# Swapping residues in a nanobody against translation initiation factor IF-2 subunit beta

The target, translation initiation factor IF-2 subunit beta: MGDKDIFDYNVLLERLYESLPKKRVTETIEIPTLNIAHIGLQTQIRNFKEICDIIRREPRICMRFFLKELAARGTIDDSGIFTIYSRVSAQTLNALFRRFLMTYVRCSTCGSLHTVLIRQGKVWVIKCLACGAESPVKPI

The starting nanobody, numbered sequentially rather than by an antibody scheme: DVQLVESGGGLVQPGGSLRLSCAASESITNSHTMAWYRQGPGEQRELVAVIQPYDITNYADSVKGRFTISRDNAKNMVYLLMSNLRPEDTAVYYCNRGRRDPWGQGTQVTVSS

All structures and binding outcomes here are computed predictions, not measurements.

## p.Thr33Ile, p.Ile56Phe and p.Arg100Asp

Q: Binder Thr33 touches target Thr28 and Ile29, Ile56 lies against target Leu101, Met102, Arg106 and Leu113, and Arg100 forms a salt bridge with target Glu30. What do these swaps do to the interaction?

A: They greatly loosen the predicted interaction, so the starting design stays. No reliable pose emerges, though phenylalanine may crowd its site and aspartate may repel target Glu30.

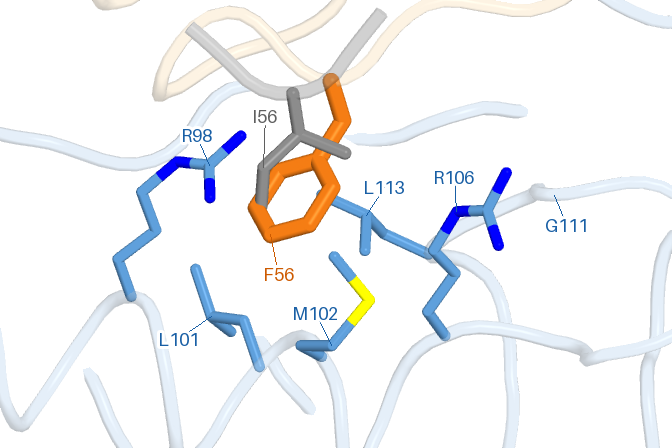
The p.Ile56Phe swap, old side chain gray and new orange, with target Leu101, Met102, Arg106 and Leu113 in blue. These views use one predicted model apiece and draw its polar contacts as dashes; some don't hold up in repeat predictions, and the text doesn't count them.

## p.Ile56Thr, p.Asn58Lys and p.Arg100Gly

Q: Binder Ile56 covers a largely hydrophobic patch, Asn58 hydrogen-bonds to target Arg106 and Gly111, and Arg100 pairs with target Glu30. How does predicted affinity change?

A: It falls, and the mutant is dropped. In a shifted pose, Thr56 touches only target Met102, Lys58 only target Gly111, and Gly100 nothing consistently. New contacts elsewhere apparently cannot offset the lost packing and polar bonds.

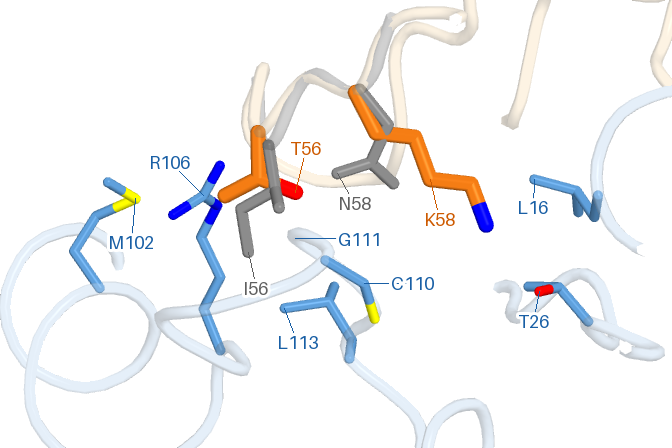
The p.Asn58Lys and p.Ile56Thr swaps with target Met102, Arg106 and Gly111.

## p.Gln52Met and p.Gly98Leu

Q: Binder Gln52 hydrogen-bonds to the target's Gly111 backbone and touches its Leu113, while binder Gly98 grazes target Thr26 to Thr28. True or false: these swaps would cost some binding?

A: True, predicted binding is lost, and the start stays ahead. Met52 keeps only target Leu113, and Leu98 brushes target Leu13 and Tyr17. The pose shifts, perhaps to accommodate leucine, and binder Thr33 and Pro53 lose hold of target Ile29.

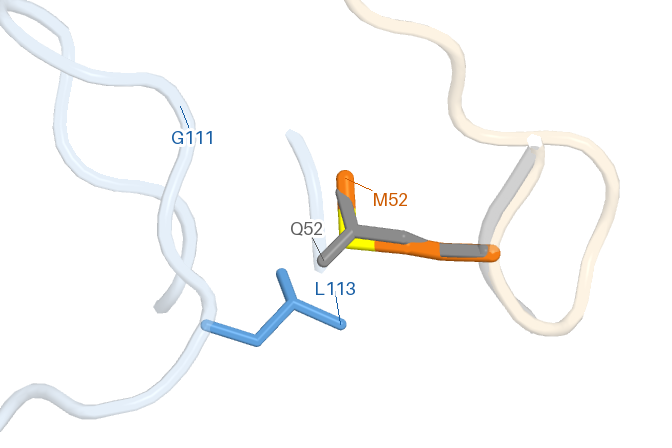
The p.Gln52Met swap with target Gly111 and Leu113.

## p.Pro53Glu, p.Asp55Ser and p.Asn58Glu

Q: In the binder's CDR2 loop, Pro53 rests on target Ile29 and Ile31, Asp55 skims target Arg98, and Asn58 bonds to target Arg106 and Gly111. What happens to the interaction?

A: The modelled interaction loosens sharply, leaving no dependable pose, and the swaps are discarded. A charged glutamate probably suits the target's isoleucines poorly.

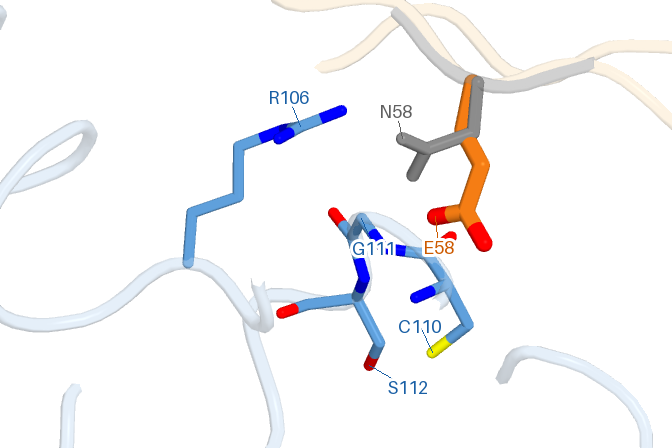
The p.Asn58Glu swap with target Arg106, Cys110 and Gly111.

## p.Ser31Gly and p.Gly98Trp

Q: Binder Ser31 shares a backbone hydrogen bond with target Ile31, while Gly98 hardly reaches the target. Where does predicted affinity go?

A: It falls, so neither swap is kept. Trp98 meets target Asn10, Leu13 and Tyr17, but the binder moves, losing its bonds to target Ile29, Glu30 and Ile31. The new packing seems a poor trade.

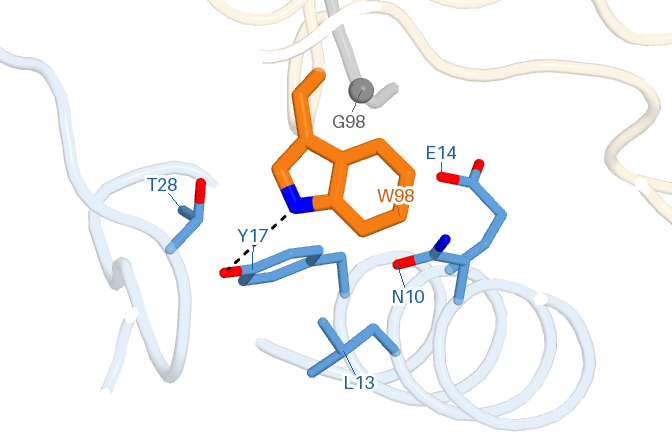
The p.Gly98Trp swap with target Asn10, Leu13 and Tyr17.

## p.Tyr54Phe and p.Ile56Pro

Q: Binder Tyr54 lies against helical target residues Phe97, Arg98 and Leu101, and Ile56 covers the adjoining patch. True or false: these swaps would weaken binding?

A: True, much predicted binding is lost, and the mutant is rejected. There is no trustworthy pose, but proline may distort CDR2, and the missing tyrosine hydroxyl may matter too.

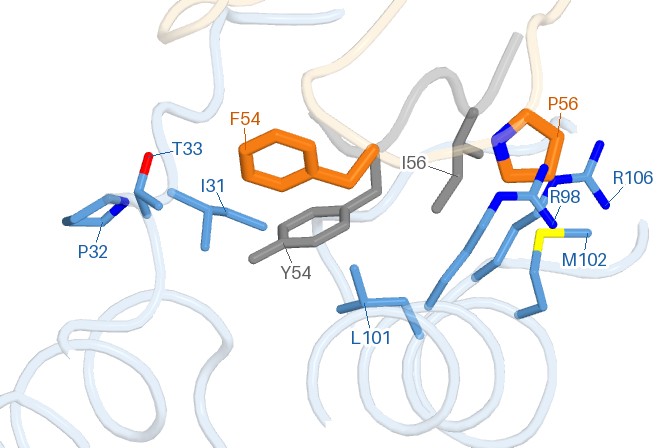
The p.Tyr54Phe and p.Ile56Pro swaps with target Arg98, Leu101 and Met102.

## p.Ser31Thr, p.Pro53Arg and p.Tyr54Trp

Q: Binder Ser31 and Pro53 both contact target Ile31, and Tyr54 leans on the target helix. What do these swaps do to the interaction?

A: They loosen it greatly in the prediction, and none is kept. The binder cannot be placed reliably, possibly because arginine and tryptophan are too bulky side by side.

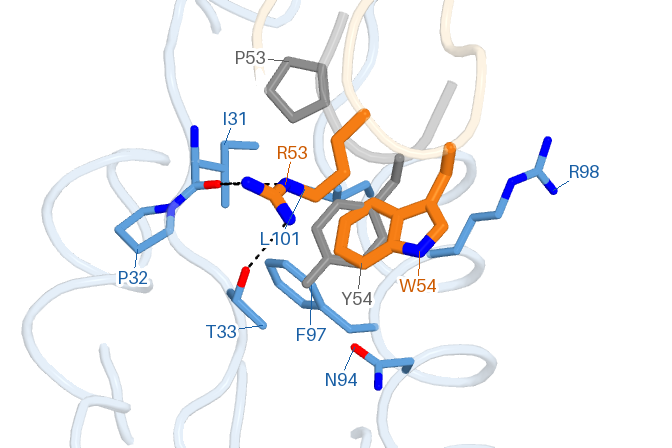
The p.Tyr54Trp and p.Pro53Arg swaps with target Ile31, Phe97 and Leu101.

## p.Thr33Ser, p.Tyr54Arg and p.Arg100Tyr

Q: Binder Thr33 bonds to the target's Ile29 backbone, Tyr54 sits on its helix, and Arg100 pairs with its Glu30. How does predicted affinity respond?

A: It falls steeply, and the start remains the best design so far. With no convincing pose, one guess is that binder Arg54 is repelled by target Arg98.

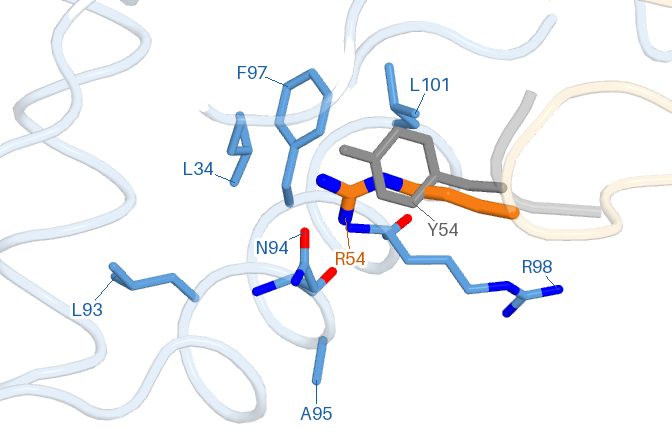
The p.Tyr54Arg swap with target Phe97, Arg98 and Leu101.

## p.Gln52Met and p.Arg100Leu

Q: Binder Gln52 contacts target Gly111 and Leu113, while Arg100 touches target Thr28 and pairs with target Glu30. True or false: these swaps would cost some binding?

A: False; the mutant gains predicted binding and becomes the best design so far. Met52 rests on target Leu113, and Leu100 only grazes target Thr28. In the shifted pose, binder Pro53 reaches target Glu30, and Tyr54 hydrogen-bonds to the backbones of target Pro32 and Leu34, which may outweigh the lost bonds. Met52 fares worse alongside p.Gly98Leu, so its partner swap evidently matters.

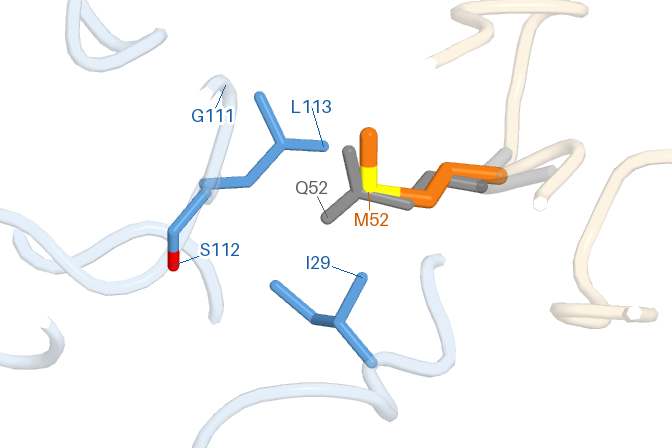
The p.Gln52Met swap with target Ile29, Gly111 and Leu113.

## p.Tyr54Trp, p.Asp55Glu and p.Gly98Ser

Q: Binder Tyr54 now links the target helix to the backbones of target Pro32 and Leu34, while Asp55 and Gly98 make only glancing contact. What becomes of the interaction?

A: It is predicted to loosen drastically, so these swaps are dropped. No clear pose remains, perhaps because tryptophan is larger and cannot reproduce tyrosine's hydrogen bonding.

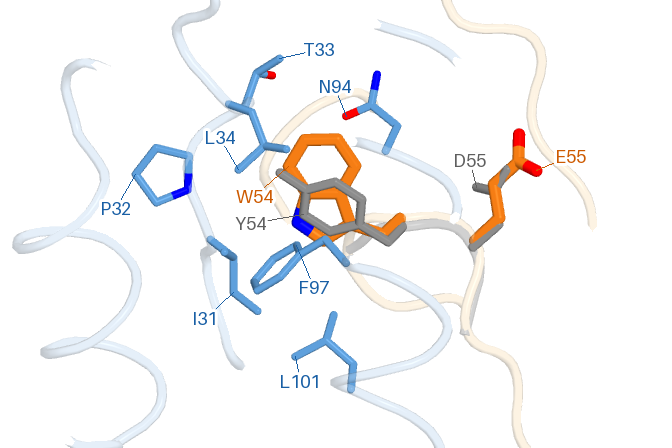
The p.Tyr54Trp and p.Asp55Glu swaps with target Pro32, Leu34 and Phe97.

## p.Tyr54Leu, p.Asn58Thr and p.Gly98His

Q: Binder Tyr54 sets its ring against the target helix, Asn58 bonds to target Arg106 and Gly111, and Gly98 skims target Glu27 and Thr28. How does predicted affinity change?

A: It falls far below that of the best design so far. The pose is uncertain, but leucine and threonine may be unable to preserve those CDR2 contacts.

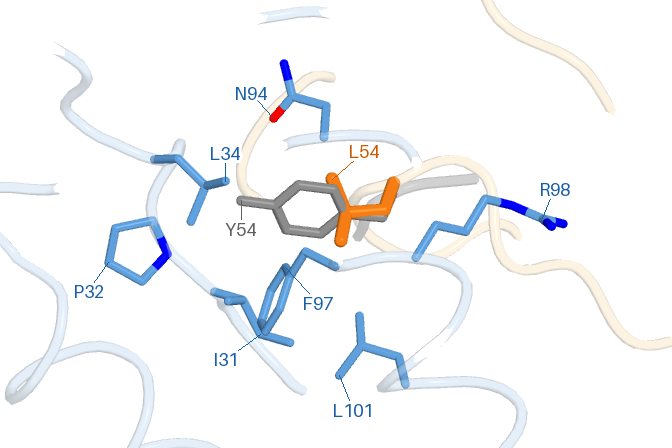
The p.Tyr54Leu swap with target Phe97, Arg98 and Leu101.

## p.Pro53Glu, p.Ile56Tyr and p.Gly98Asn

Q: Binder Pro53 touches target Ile29 to Ile31, Ile56 meets target Leu101, Met102 and Leu113, and Gly98 sits at the fringe. True or false: these swaps would weaken binding?

A: True, the predicted loss is large, and the mutant is set aside. No credible pose appears; charge and extra bulk may disrupt the hydrophobic contacts.

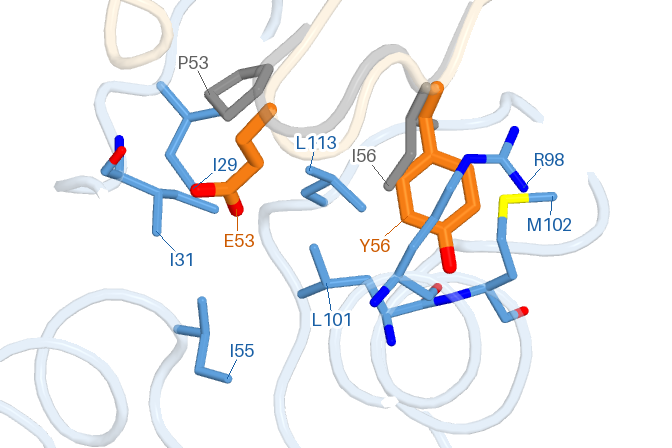
The p.Ile56Tyr and p.Pro53Glu swaps with target Ile29, Ile31, Leu101 and Met102.

## p.Thr33Ser, p.Met52Leu and p.Arg97Lys

Q: Binder Thr33 touches target Thr28 and bonds to the target's Ile29 backbone, Met52 rests on target Leu113, and Arg97 brushes target Thr28. What do these swaps do to the interaction?

A: They greatly tighten the predicted interaction, and all carry forward. Ser33 and Lys97 keep their predecessors' contacts, while Leu52 spans target Thr28 and Leu113. Binder Tyr54 gains target Asn94 but loses Ile31 and Pro32, and Pro53 leaves target Glu30. Branched leucine may fit better between the target loops, though no swap can be credited alone.

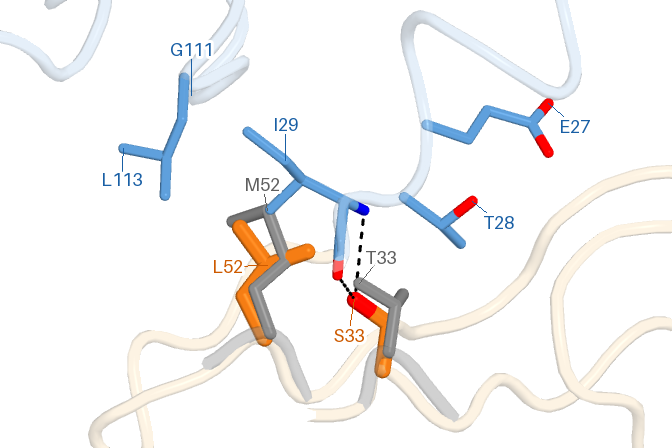
The p.Met52Leu and p.Thr33Ser swaps with target Thr28, Ile29 and Leu113.

## p.Ser31Asn and p.Gly98Leu

Q: Binder Ser31 bonds to the target's Ile31 backbone and touches its Pro32, while Gly98 grazes target Thr28. Where does predicted affinity go?

A: It falls sharply, and neither swap stays. There is no reliable pose to explain why, though the binder's CDR3 loop may need glycine's small size or flexibility.

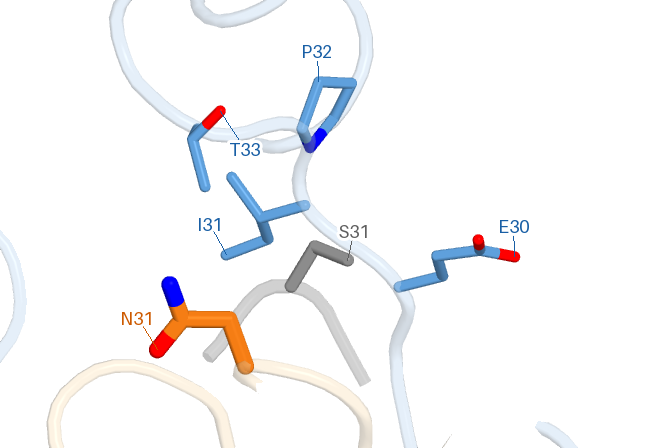
The p.Ser31Asn swap with target Glu30, Ile31 and Pro32.

## p.Ser31Gly, p.Tyr54Phe and p.Asn58Tyr

Q: Binder Ser31 contacts target Ile31 and Pro32, Tyr54 lies along the target helix, and Asn58 bonds to target Arg106 and Gly111. True or false: these swaps would cost some binding?

A: True, predicted binding drops heavily, and the mutant is discarded. Its placement is unresolved; a floppier CDR1 loop, the missing hydroxyl or the loss of asparagine's bonds could each contribute.

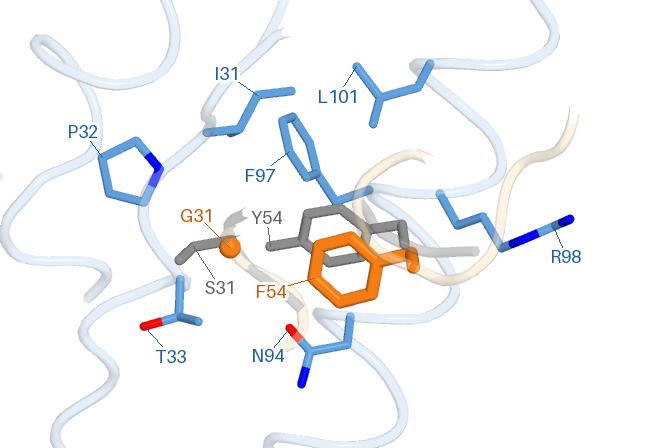
The p.Tyr54Phe and p.Ser31Gly swaps with target Ile31, Pro32, Phe97 and Leu101.

## What this target wants from a binder

The overall best design carries p.Thr33Ser, p.Gln52Leu, p.Arg97Lys and p.Arg100Leu, and is predicted to bind far better than the start: DVQLVESGGGLVQPGGSLRLSCAASESITNSHSMAWYRQGPGEQRELVAVILPYDITNYADSVKGRFTISRDNAKNMVYLLMSNLRPEDTAVYYCNKGRLDPWGQGTQVTVSS

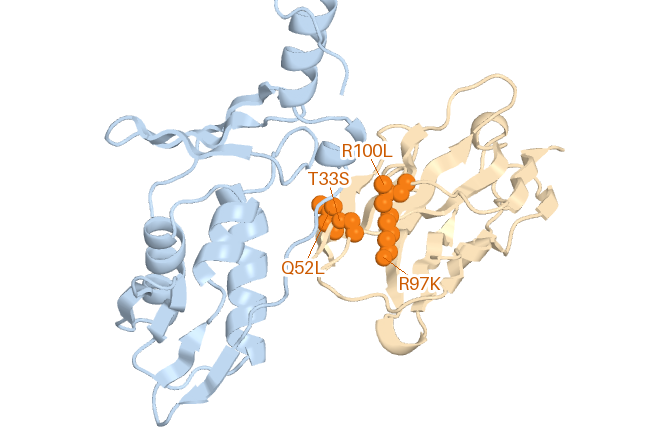
The final complex, target pale blue and binder pale orange, with side chains that differ from the start as orange spheres.

The predictions favor a largely hydrophobic CDR2: Leu52 between target Thr28 and Leu113, Pro53 on target Ile29 and Ile31, Tyr54 along the helix around target Phe97, and Ile56 on target Leu101 and Met102.

Around it, they favor compact polar residues. Binder Ser31, Ser33 and Asn58 hydrogen-bond to the target backbone, and Asn58 also engages target Arg106. In the confidently modelled final interface, binder His32 bonds to target Glu30, and binder Tyr37 and Arg99 to target Glu27. The original salt bridge from binder position 100 appears dispensable.

The predictions disfavor charge at binder position 53 and replacing binder Ser31, Tyr54, Ile56, Asn58 or Gly98. Every mutant with such a change fares worse, but each carries several swaps, so these individual preferences remain inferences.